# Antibody Fv substitutions against a TlpA family disulfide reductase

The target was a TlpA family protein disulfide reductase from Alkalicoccus.

Target sequence: MSMPAFELYDIEEKRKYSSEEFQGKPLIITFWVSWCPDCNRDLEAKKVFYEAMDSDRLNMVMIHVPGRESEKGAGLKHYRDNNFPFLSLQDNGQKTYDAYQCMTLPTTVVVDKNGGVEAKFHDKASIQDMMPAVARVMM

Starting Fv, numbered sequentially along each chain: VH: QVQLQQSGPELVKPGASVKISCKASGYTFALFPMSWVKQRPGEGPEWIGRIFHLLSKASSTGKFKDKATLTADKSSNTAYIHLSSLTSEDSAVYFCAREFDFATFDYWGQGTTLTVSS VL: DIQMTQSPASLSASVGEAVTITCRLSENTYGEPAWYQQKQGKSPQLLVYRYDYLAEGVPSRFSGSGSGTQFSLKINSLQPEDFGTYYCQHAIGIFITFGGGTKLEIK

Predicted starting complex, target first:
């Protein structure tokens, strides 16, 4: 299954990113909102993983879902306040979230170097649950 | 089922180096970081650092950056800590521990006692 | 610098009593706390993770609680085998930090 294409600005609206820019390496995508406790726990574990990551072998990106926020600007404030080490993009409402058929927040999508969706994880999965899929795409 | 078996006690002189091993079994070694913890007599545990073999990356606190080198060998499912330029302050029990969810230590080795004696 | 303070440093209690051990962080983090028991001469053993989840095989008299900057371990109906030292633990960024410990002695 190929990853749905996207073309999104970063959450600070400085630069536009295409999904094609992430091809050639495995990619982990995390869909998130600011008010979600499960998002915050998940992203904290991913910070630790990201610091251990070799960026030449694996990409990580967040996608903020403003269509699921309760307050305008909350996502950007949260991103800045938490010093996330990885890039966050900004969805158009929730169009990309819907295109990836996400059912929960957070949703994590593991993508291989060819743009194939290896696995999709709902809000109850821990980062440890994701590691077998991550290992498969890194081979 | 999960077991972490560490190498035996070490008695060494100041200025020497030592390499302590931790052989893992009962799980997929590459999927979990391995952490190393120092505990001096009468003191609490002190985290040294971790190696995550899947990512070929080790990290440690600044205190241990020039003291400890963490490596792993996936063919033998073994993690190592190399301690250099030993002083009496390095005398401690050293534990390996499997890191779960990058947050907690669910399985521990039995510990390796290092004694640095002049 | 985020500080973590475990209290009390030592505690004496009778079999059957309830005790509570507390850890505090100087700043809120999104990390997940854990609690360990260590018997003399042994490795630490995980008791509680993610605030209040019991590790496999841990008796139900142990419970964890807390949120934000404060988290606690409670032992209801203390048993003789609960004697030992208890450590809290928290992840702060990529670093793992242990509390100073609580030595639990049975009267």
């Amino acid at each position: 299954m190929s990853m749905p294409a996207f073309e999104l600005y970063d959450i600070e609206e400085k630069r536009k990113y295409s999904s094609e820019e992430f091809q050639g390496k495995p990619l982990i995508i995390t869909f998130w909102v600011s008010w979600c406790p499960d998002c915050n726990r998940d992203l904290e574990a991913k910070k630790v993983f990201y610091e251990a990551m070799d960026s030449d072998r694996l990409n990580m990106v967040m996608i903020h879902v403003p269509g699921r926020e309760s307050e305008k600007g909350a996502g950007l404030k949260h991103y800045r306040d938490n010093n996330f080490p990885f890039l966050s993009l900004q969805d158009n409402g929730q169009k990309t979230y819907d295109a990836y058929q996400c059912m929960t927040l957070p949703t994590t999508v593991v993508v291989d170097k060819n743009g194939g969706v290896e696995a999709k994880f709902h809000d109850k999965a821990s980062i440890q649950d994701m590691m077998p899929a991550v290992a498969r795409v890194m081979m | 089922q999960v077991q972490l078996q560490q190498s035996g006690p070490e008695l060494v002189k100041p200025g020497a180096s030592v390499k302590i091993s931790c052989k893992a079994s009962g799980y997929t070694f590459a999927l979990f970081p391995m952490s190393w913890v120092k505990q001096r007599p009468g003191e609490g545990p002190e985290w040294i650092g971790r190696i995550f073999h899947l990512l070929s990356k080790a990290s440690s606190t600044g205190k241990f950056k020039d003291k400890a080198t963490l490596t792993a060998d996936k063919s033998s499912n073994t993690a190592y800590i190399h301690l250099s330029s030993l002083t009496s302050e390095d005398s401690a029990v050293y534990f390996c521990a499997r890191e779960f969810d990058f947050a907690t230590f669910d399985y521990w080795g039995q510990g390796t006692t290092l004694t640095v004696s002049s | 610098d985020i500080q973590m303070t475990q209290s009390p440093a030592s505690l004496s209690a009778s079999v059957g009593e309830a005790v509570t051990i507390t850890c505090r962080l100087s700043e809120n983090t999104y990390g997940e706390p854990a609690w360990y028991q260590q018997k003399q001469g042994k490795s630490p053993q995980l008791l509680v993770y993610r605030y209040d989840y019991l590790a496999e095989g841990v008796p139900s008299r142990f419970s964890g609680s807390g949120s934000g900057t404060q988290f606690s371990l409670k032992i209801n109906s203390l048993q003789p085998e609960d004697f030992g030292t208890y450590y809290c633990q928290h992840a702060i960024g990529i670093f793992i930090t242990f509390g100073g410990g609580t030595k639990l002695e049975i009267k």

All structures, and every gain, loss or neutral effect described here, were computed rather than measured.

## The CDR3 loops and VL CDR1

The first variant changed VL Ile94 to Val and was predicted to be neutral. In CDR3, isoleucine lay against target Glu51, and valine kept that contact while also reaching Val48. Either branched side chain seemed adequate, and the starting design remained the baseline.

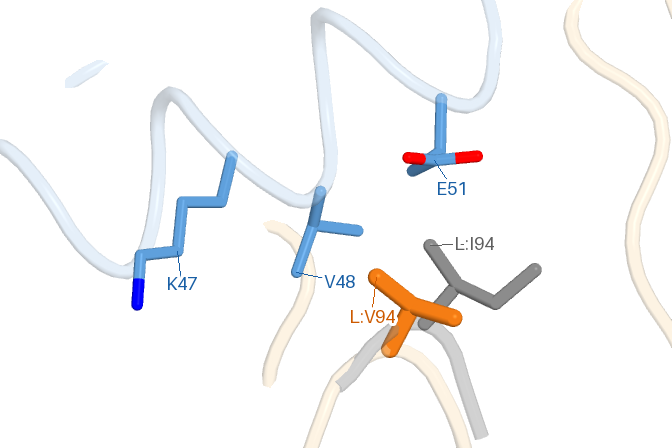
VL Ile94 to Val, with the old side chain gray, the new one orange, and target Lys47, Val48 and Glu51 blue. Throughout, dashed lines are the polar contacts of just the one model drawn; the discussion ignores those that don't recur across predictions.

VH Phe102 to Gly gave a large predicted loss. This CDR3 ring had rested on a hydrophobic patch made of target Val48, Phe49, Ile127 and Met131, whereas glycine only grazed Ala45 and Gln128. VH Phe52 and Leu54 lost contacts too, suggesting that the ring helped seat the neighbouring loop.

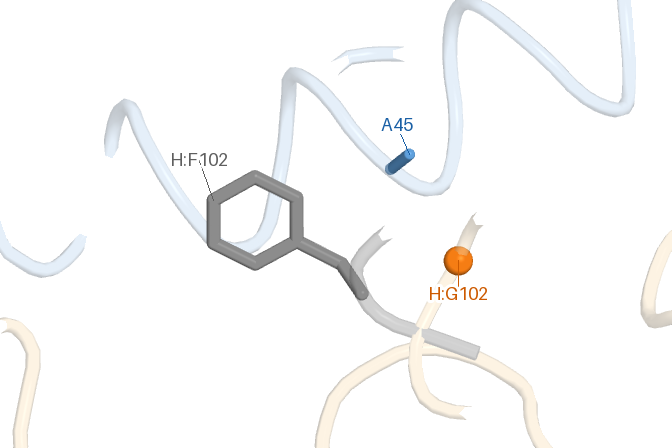
VH Phe102 to Gly near target Ala45, with the old binder superimposed on the new pose.

Next door, VH Asp101 to Ile was predicted to be strongly deleterious. Aspartate had hydrogen-bonded to target Ser126 and to the backbone of Gln128, while its own backbone also bonded to Gln128. With isoleucine, the complex could not be modelled reliably, plausibly because a hydrocarbon side chain cannot accept hydrogen bonds.

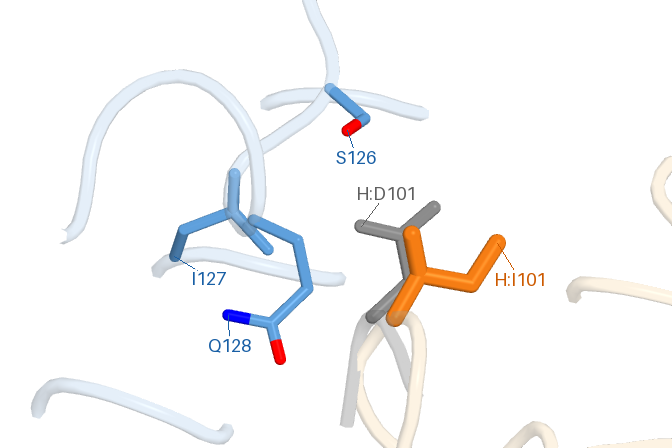
VH Asp101 to Ile beside target Ser126, Ile127 and Gln128.

A predicted loss followed from VL Glu32 to Leu. Both CDR1 side chains lay against target Arg41, but leucine removed a negative charge from a spot where VL Arg50 also approached that arginine. Glutamate may have eased the repulsion between them. Farther away, VH Leu54 lost its contacts with target Arg57 and Met138.

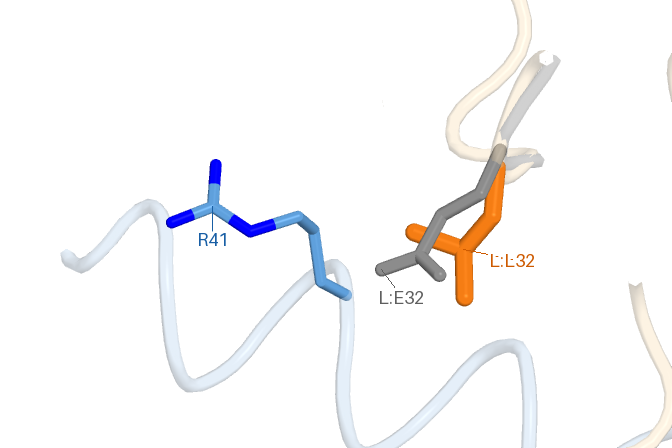
VL Glu32 to Leu next to target Arg41.

## VH CDR2 and the surrounding loops

Combining VH Leu54 to Ser with VH Leu55 to Gln produced a large predicted loss. Leu54 had covered target Ala135 and Met138, with a backbone hydrogen bond to Arg57, and Leu55 had touched Phe49, Ala52, Met53 and Met138. The variant had no dependable docking arrangement. Polar side chains probably suited this greasy surface poorly, though their separate effects were unresolved.

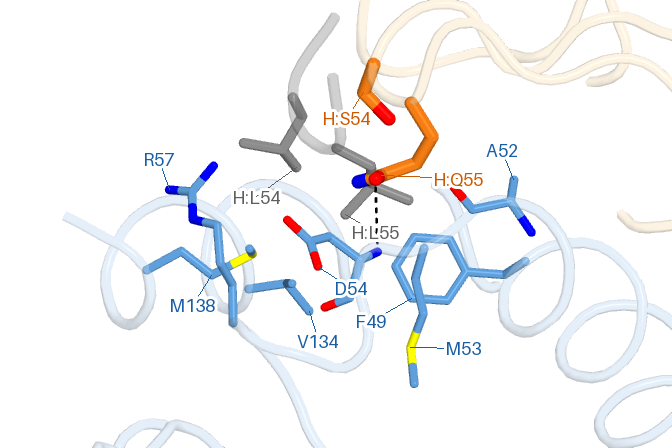
VH Leu54 to Ser and Leu55 to Gln, with target residues including Phe49, Met53, Arg57 and Met138.

VH Phe52 to Trp, together with VL Tyr30 to Asp, was predicted to be highly deleterious. Phe52 had sat on target Phe49 and Met131, and Tyr30 on Asn40 and Glu44. The new binding geometry was uncertain. Tryptophan may have been too bulky, aspartate may have been repelled by Glu44, or both.

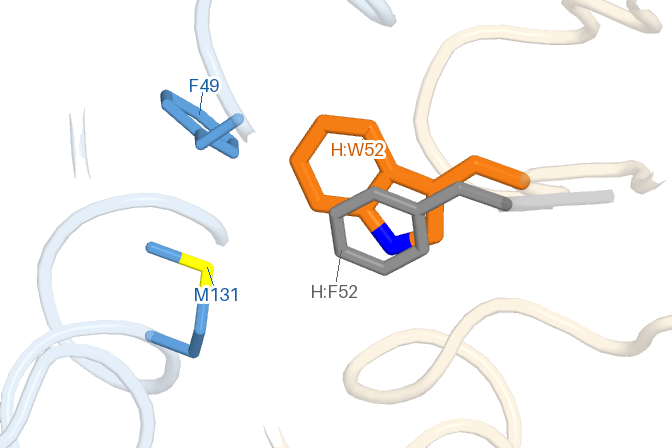
VH Phe52 to Trp beside target Phe49 and Met131.

The pairing of VH Phe52 to Tyr and VH Phe100 to Asp also brought a large predicted loss. It added a hydroxyl near hydrophobic target Phe49 and Met131 and removed the CDR3 ring that had leaned on Gln128. Without a trustworthy model of the complex, neither substitution could be singled out.

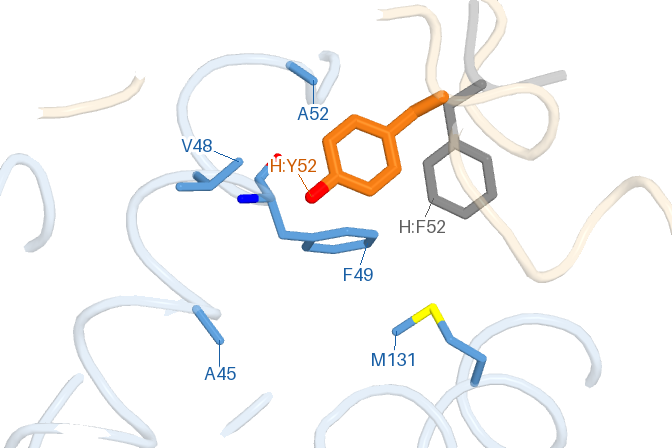
VH Phe52 to Tyr among target Ala45, Val48, Phe49, Ala52 and Met131.

For VH Leu31 to Ser with VL Tyr30 to Thr, the prediction was a large loss. Leu31 had covered target Met131 and Pro132 and hydrogen-bonded to Gln128 through its backbone, while Tyr30 had met Asn40 and Glu44. No reliable placement emerged. Shrinking both CDR1 side chains may have removed too much contact surface.

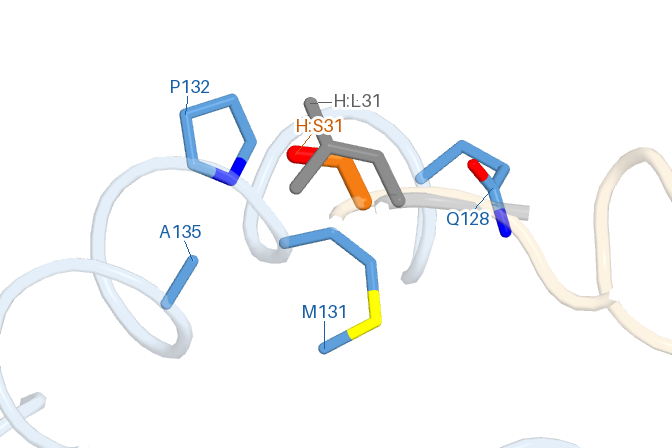
VH Leu31 to Ser near target Gln128, Met131, Pro132 and Ala135.

## The hydrophobic patch and its borders

VH Asp101 to Ile plus VH Phe102 to Asp was predicted to be strongly deleterious. Ile101 touched target Ser126 but made none of the old hydrogen bonds, and Asp102 left the hydrophobic patch for a salt bridge with Arg41. VL Arg50 gained a hydrogen bond to the target Lys124 backbone. These new polar contacts apparently could not replace those surrendered.

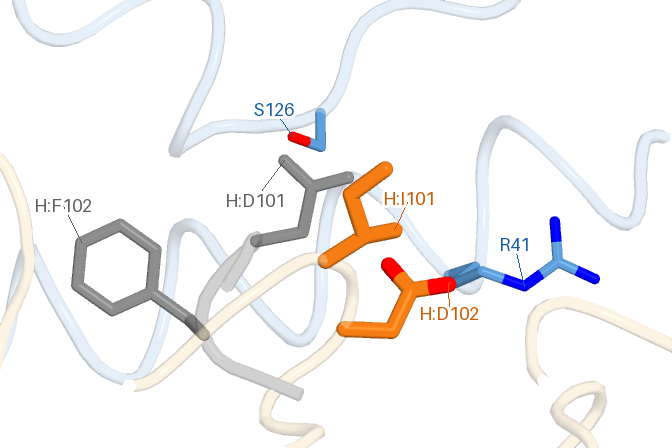
VH Asp101 to Ile and Phe102 to Asp near target Arg41 and Ser126, with the old binder overlaid on the new pose.

VH Phe102 to Leu made no appreciable predicted difference. Leucine retained target Val48, Phe49 and Ile127, although it missed Met131 and VH Leu54 lost its bond to Arg57. Hydrophobic bulk therefore seemed to matter more here than aromaticity. The baseline kept phenylalanine.

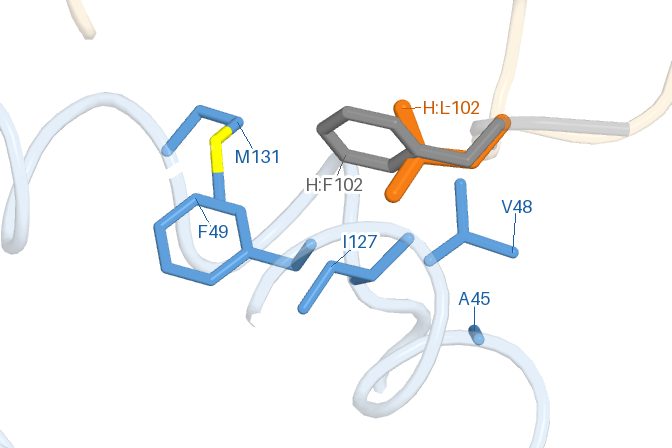
VH Phe102 to Leu among target Ala45, Val48, Phe49, Ile127 and Met131.

VH Phe32 to Tyr and VH Leu55 to Phe together gave a predicted gain. Tyr32 lay against target Gln128 as phenylalanine had. Phe55 kept Phe49, Met53 and Met138, gave up Ala52, and reached Asp54 and Leu58. VH Lys57 gained a hydrogen bond to the Met53 backbone, while VH Leu54 lost touch with Met138. Broader coverage by the ring at 55 was a plausible explanation, but neither substitution was tested alone. Both entered the baseline.

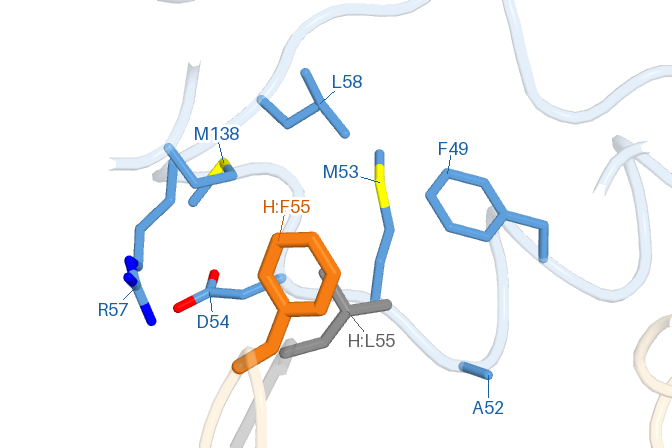
VH Leu55 to Phe with target residues including Phe49, Met53, Asp54, Leu58 and Met138.

On this background, VH Asp101 to Phe caused a large predicted loss. The ring rested on target Gln128, but the hydrogen bonds to Ser126 and Gln128 disappeared, as did contact with Ile127. Like the isoleucine result, this suggested that nonpolar bulk could not stand in for hydrogen bonding here.

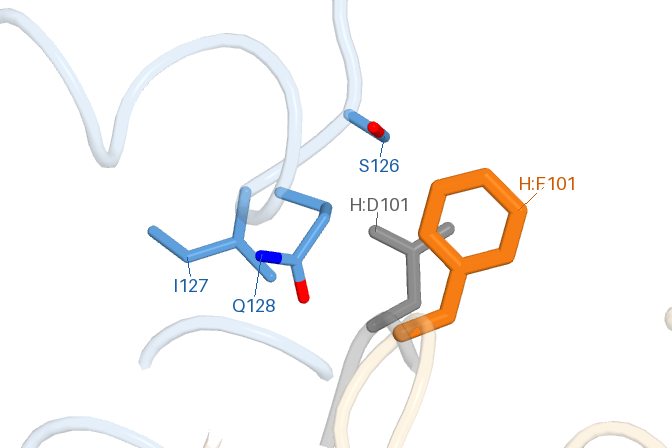
VH Asp101 to Phe beside target Ser126, Ile127 and Gln128.

VH Phe55 to Gln with VH Ser59 to Leu was predicted to be deleterious. Glutamine still touched target Met53 and Met138 and hydrogen-bonded to the Asp54 backbone, but no longer reached Phe49 or Leu58. Ser59 had only brushed Glu51, and leucine made no lasting contact. Reduced hydrophobic coverage at 55 may explain the result, though Leu59 could have contributed.

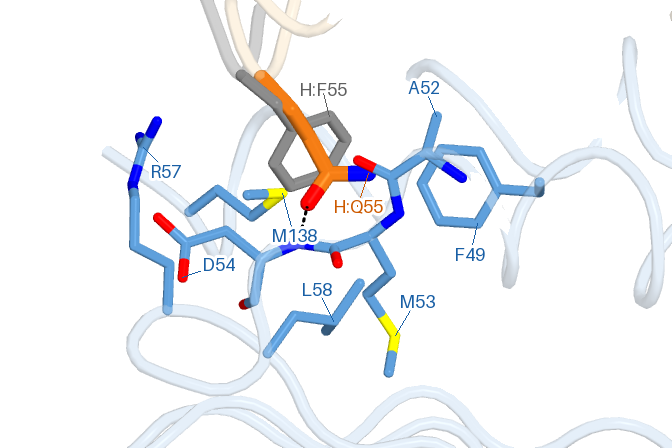
VH Phe55 to Gln with target residues including Phe49, Met53, Asp54, Leu58 and Met138.

Changing VH Phe52 to Gly led to a predicted loss. In the baseline, the ring contacted target Phe49, Ala52 and Met131, whereas glycine scarcely reached Ala52. The substitution probably left a gap over the hydrophobic surface and may have loosened CDR2, where VH Leu54 lost its bond to target Arg57.

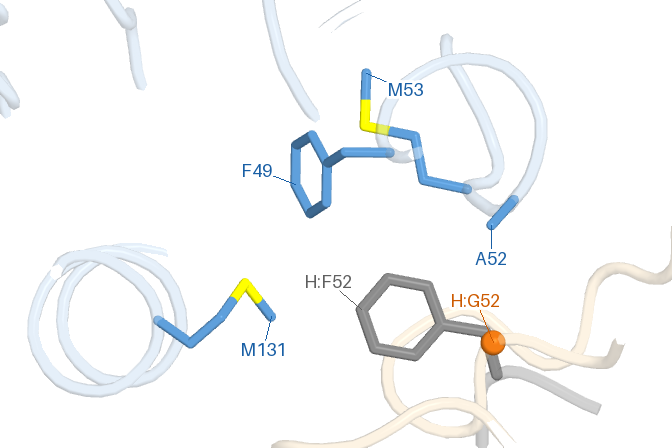
VH Phe52 to Gly near target Phe49, Ala52, Met53 and Met131.

## Around target Glu44 and Ala45

VL Ala91 to Arg was predicted to be beneficial. Alanine had made no consistent target contact from CDR3, and arginine only skimmed Glu44, Ala45 and Val48. Elsewhere, VL Ile94 gained Val48 and VH Leu54 regained Met138, while VH Lys57 lost its bond to Met53 and VH Asp101 its contact with Ile127. A positive charge near Glu44 may have helped, but no salt bridge appeared, and the contacts did not clearly explain the gain. Arg91 joined the baseline.

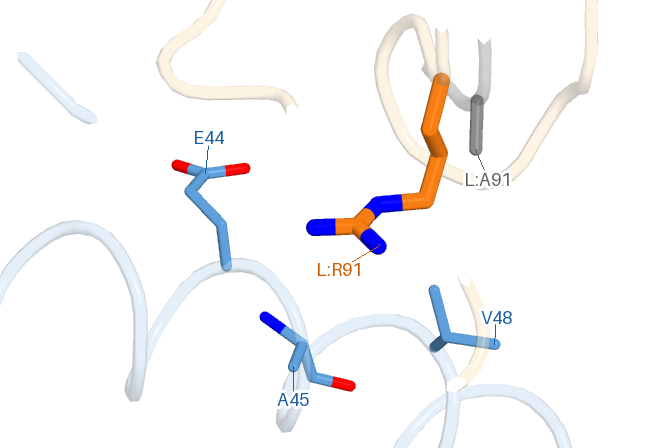
VL Ala91 to Arg beside target Glu44, Ala45 and Val48.

VH Ala30 to Ile combined with VH Phe102 to Asp gave a predicted loss. Neither residue at 30 engaged the target steadily. Asp102 touched Ala45 in place of Val48, Phe49 and Ile127, and VH Asp101 lost its bonds to Ser126 and the Gln128 backbone. VL Arg91 formed a salt bridge with target Glu44, which apparently did not compensate.

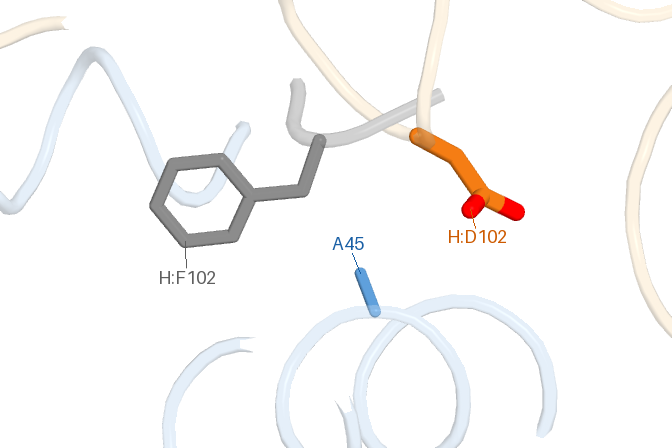
VH Phe102 to Asp near target Ala45, with the old binder superimposed on the new pose.

VH Phe102 to Asp alone was predicted to be strongly deleterious. Aspartate gave up the hydrophobic patch and just brushed target Glu44 and Ala45. Again the VL Arg91 salt bridge appeared and the same VH Asp101 bonds vanished. A short, charged side chain thus seemed a poor match for this surface. The contacts did not explain why the loss was milder with VH Ile30 present.

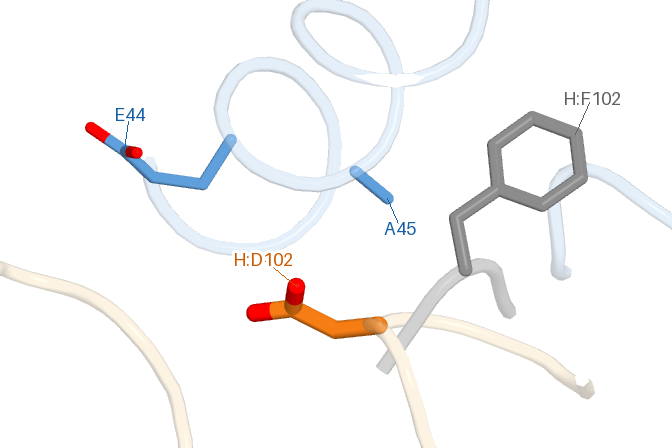
VH Phe102 to Asp near target Glu44 and Ala45, with the old binder overlaid on the new pose.

## The interface as a whole

The best design carried VH Phe32 to Tyr, VH Leu55 to Phe and VL Ala91 to Arg. It showed a predicted gain over the start, with a confidently modelled interface.

Its sequence: VH: QVQLQQSGPELVKPGASVKISCKASGYTFALYPMSWVKQRPGEGPEWIGRIFHLFSKASSTGKFKDKATLTADKSSNTAYIHLSSLTSEDSAVYFCAREFDFATFDYWGQGTTLTVSS VL: DIQMTQSPASLSASVGEAVTITCRLSENTYGEPAWYQQKQGKSPQLLVYRYDYLAEGVPSRFSGSGSGTQFSLKINSLQPEDFGTYYCQHRIGIFITFGGGTKLEIK

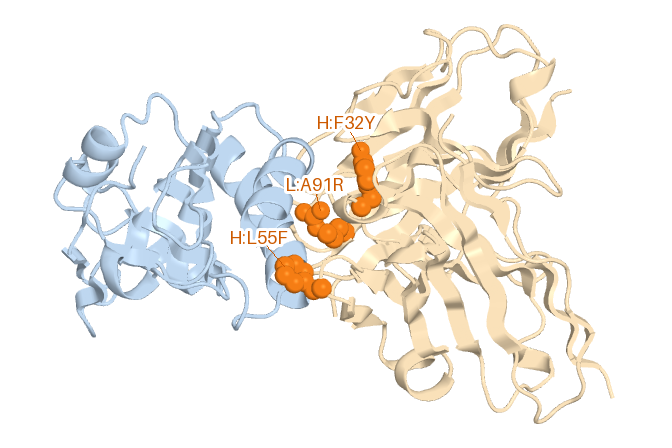
The final complex, with the target pale blue, the binder pale orange, and side chains that differ from the start as orange spheres.

The predictions favored hydrophobic coverage of target Val48, Phe49, Met53, Ile127, Met131 and Met138, mainly from VH. That meant Phe or Leu at VH 102, Phe at VH 52, and a large nonpolar residue at VH 55, where Phe succeeded Leu in company with VH Tyr32. Beside this surface, they favored Asp at VH 101, hydrogen-bonding to target Ser126 and Gln128.

On VL, they preferred Glu to Leu at 32, near target Arg41, and Arg to Ala at 91, near Glu44, while 94 accepted Ile or Val. VH Leu31, Leu54 and Phe100 and VL Tyr30 looked worth keeping, although they were changed only in pairs.

The predictions argued against Gly at VH 52 or 102, Asp at VH 102, and hydrophobic replacements for VH Asp101. Polar residues at VH 54 and 55 and larger rings at VH 52 also fared poorly, though only in combinations. New salt bridges did not rescue any variant that gave up the central hydrophobic contacts.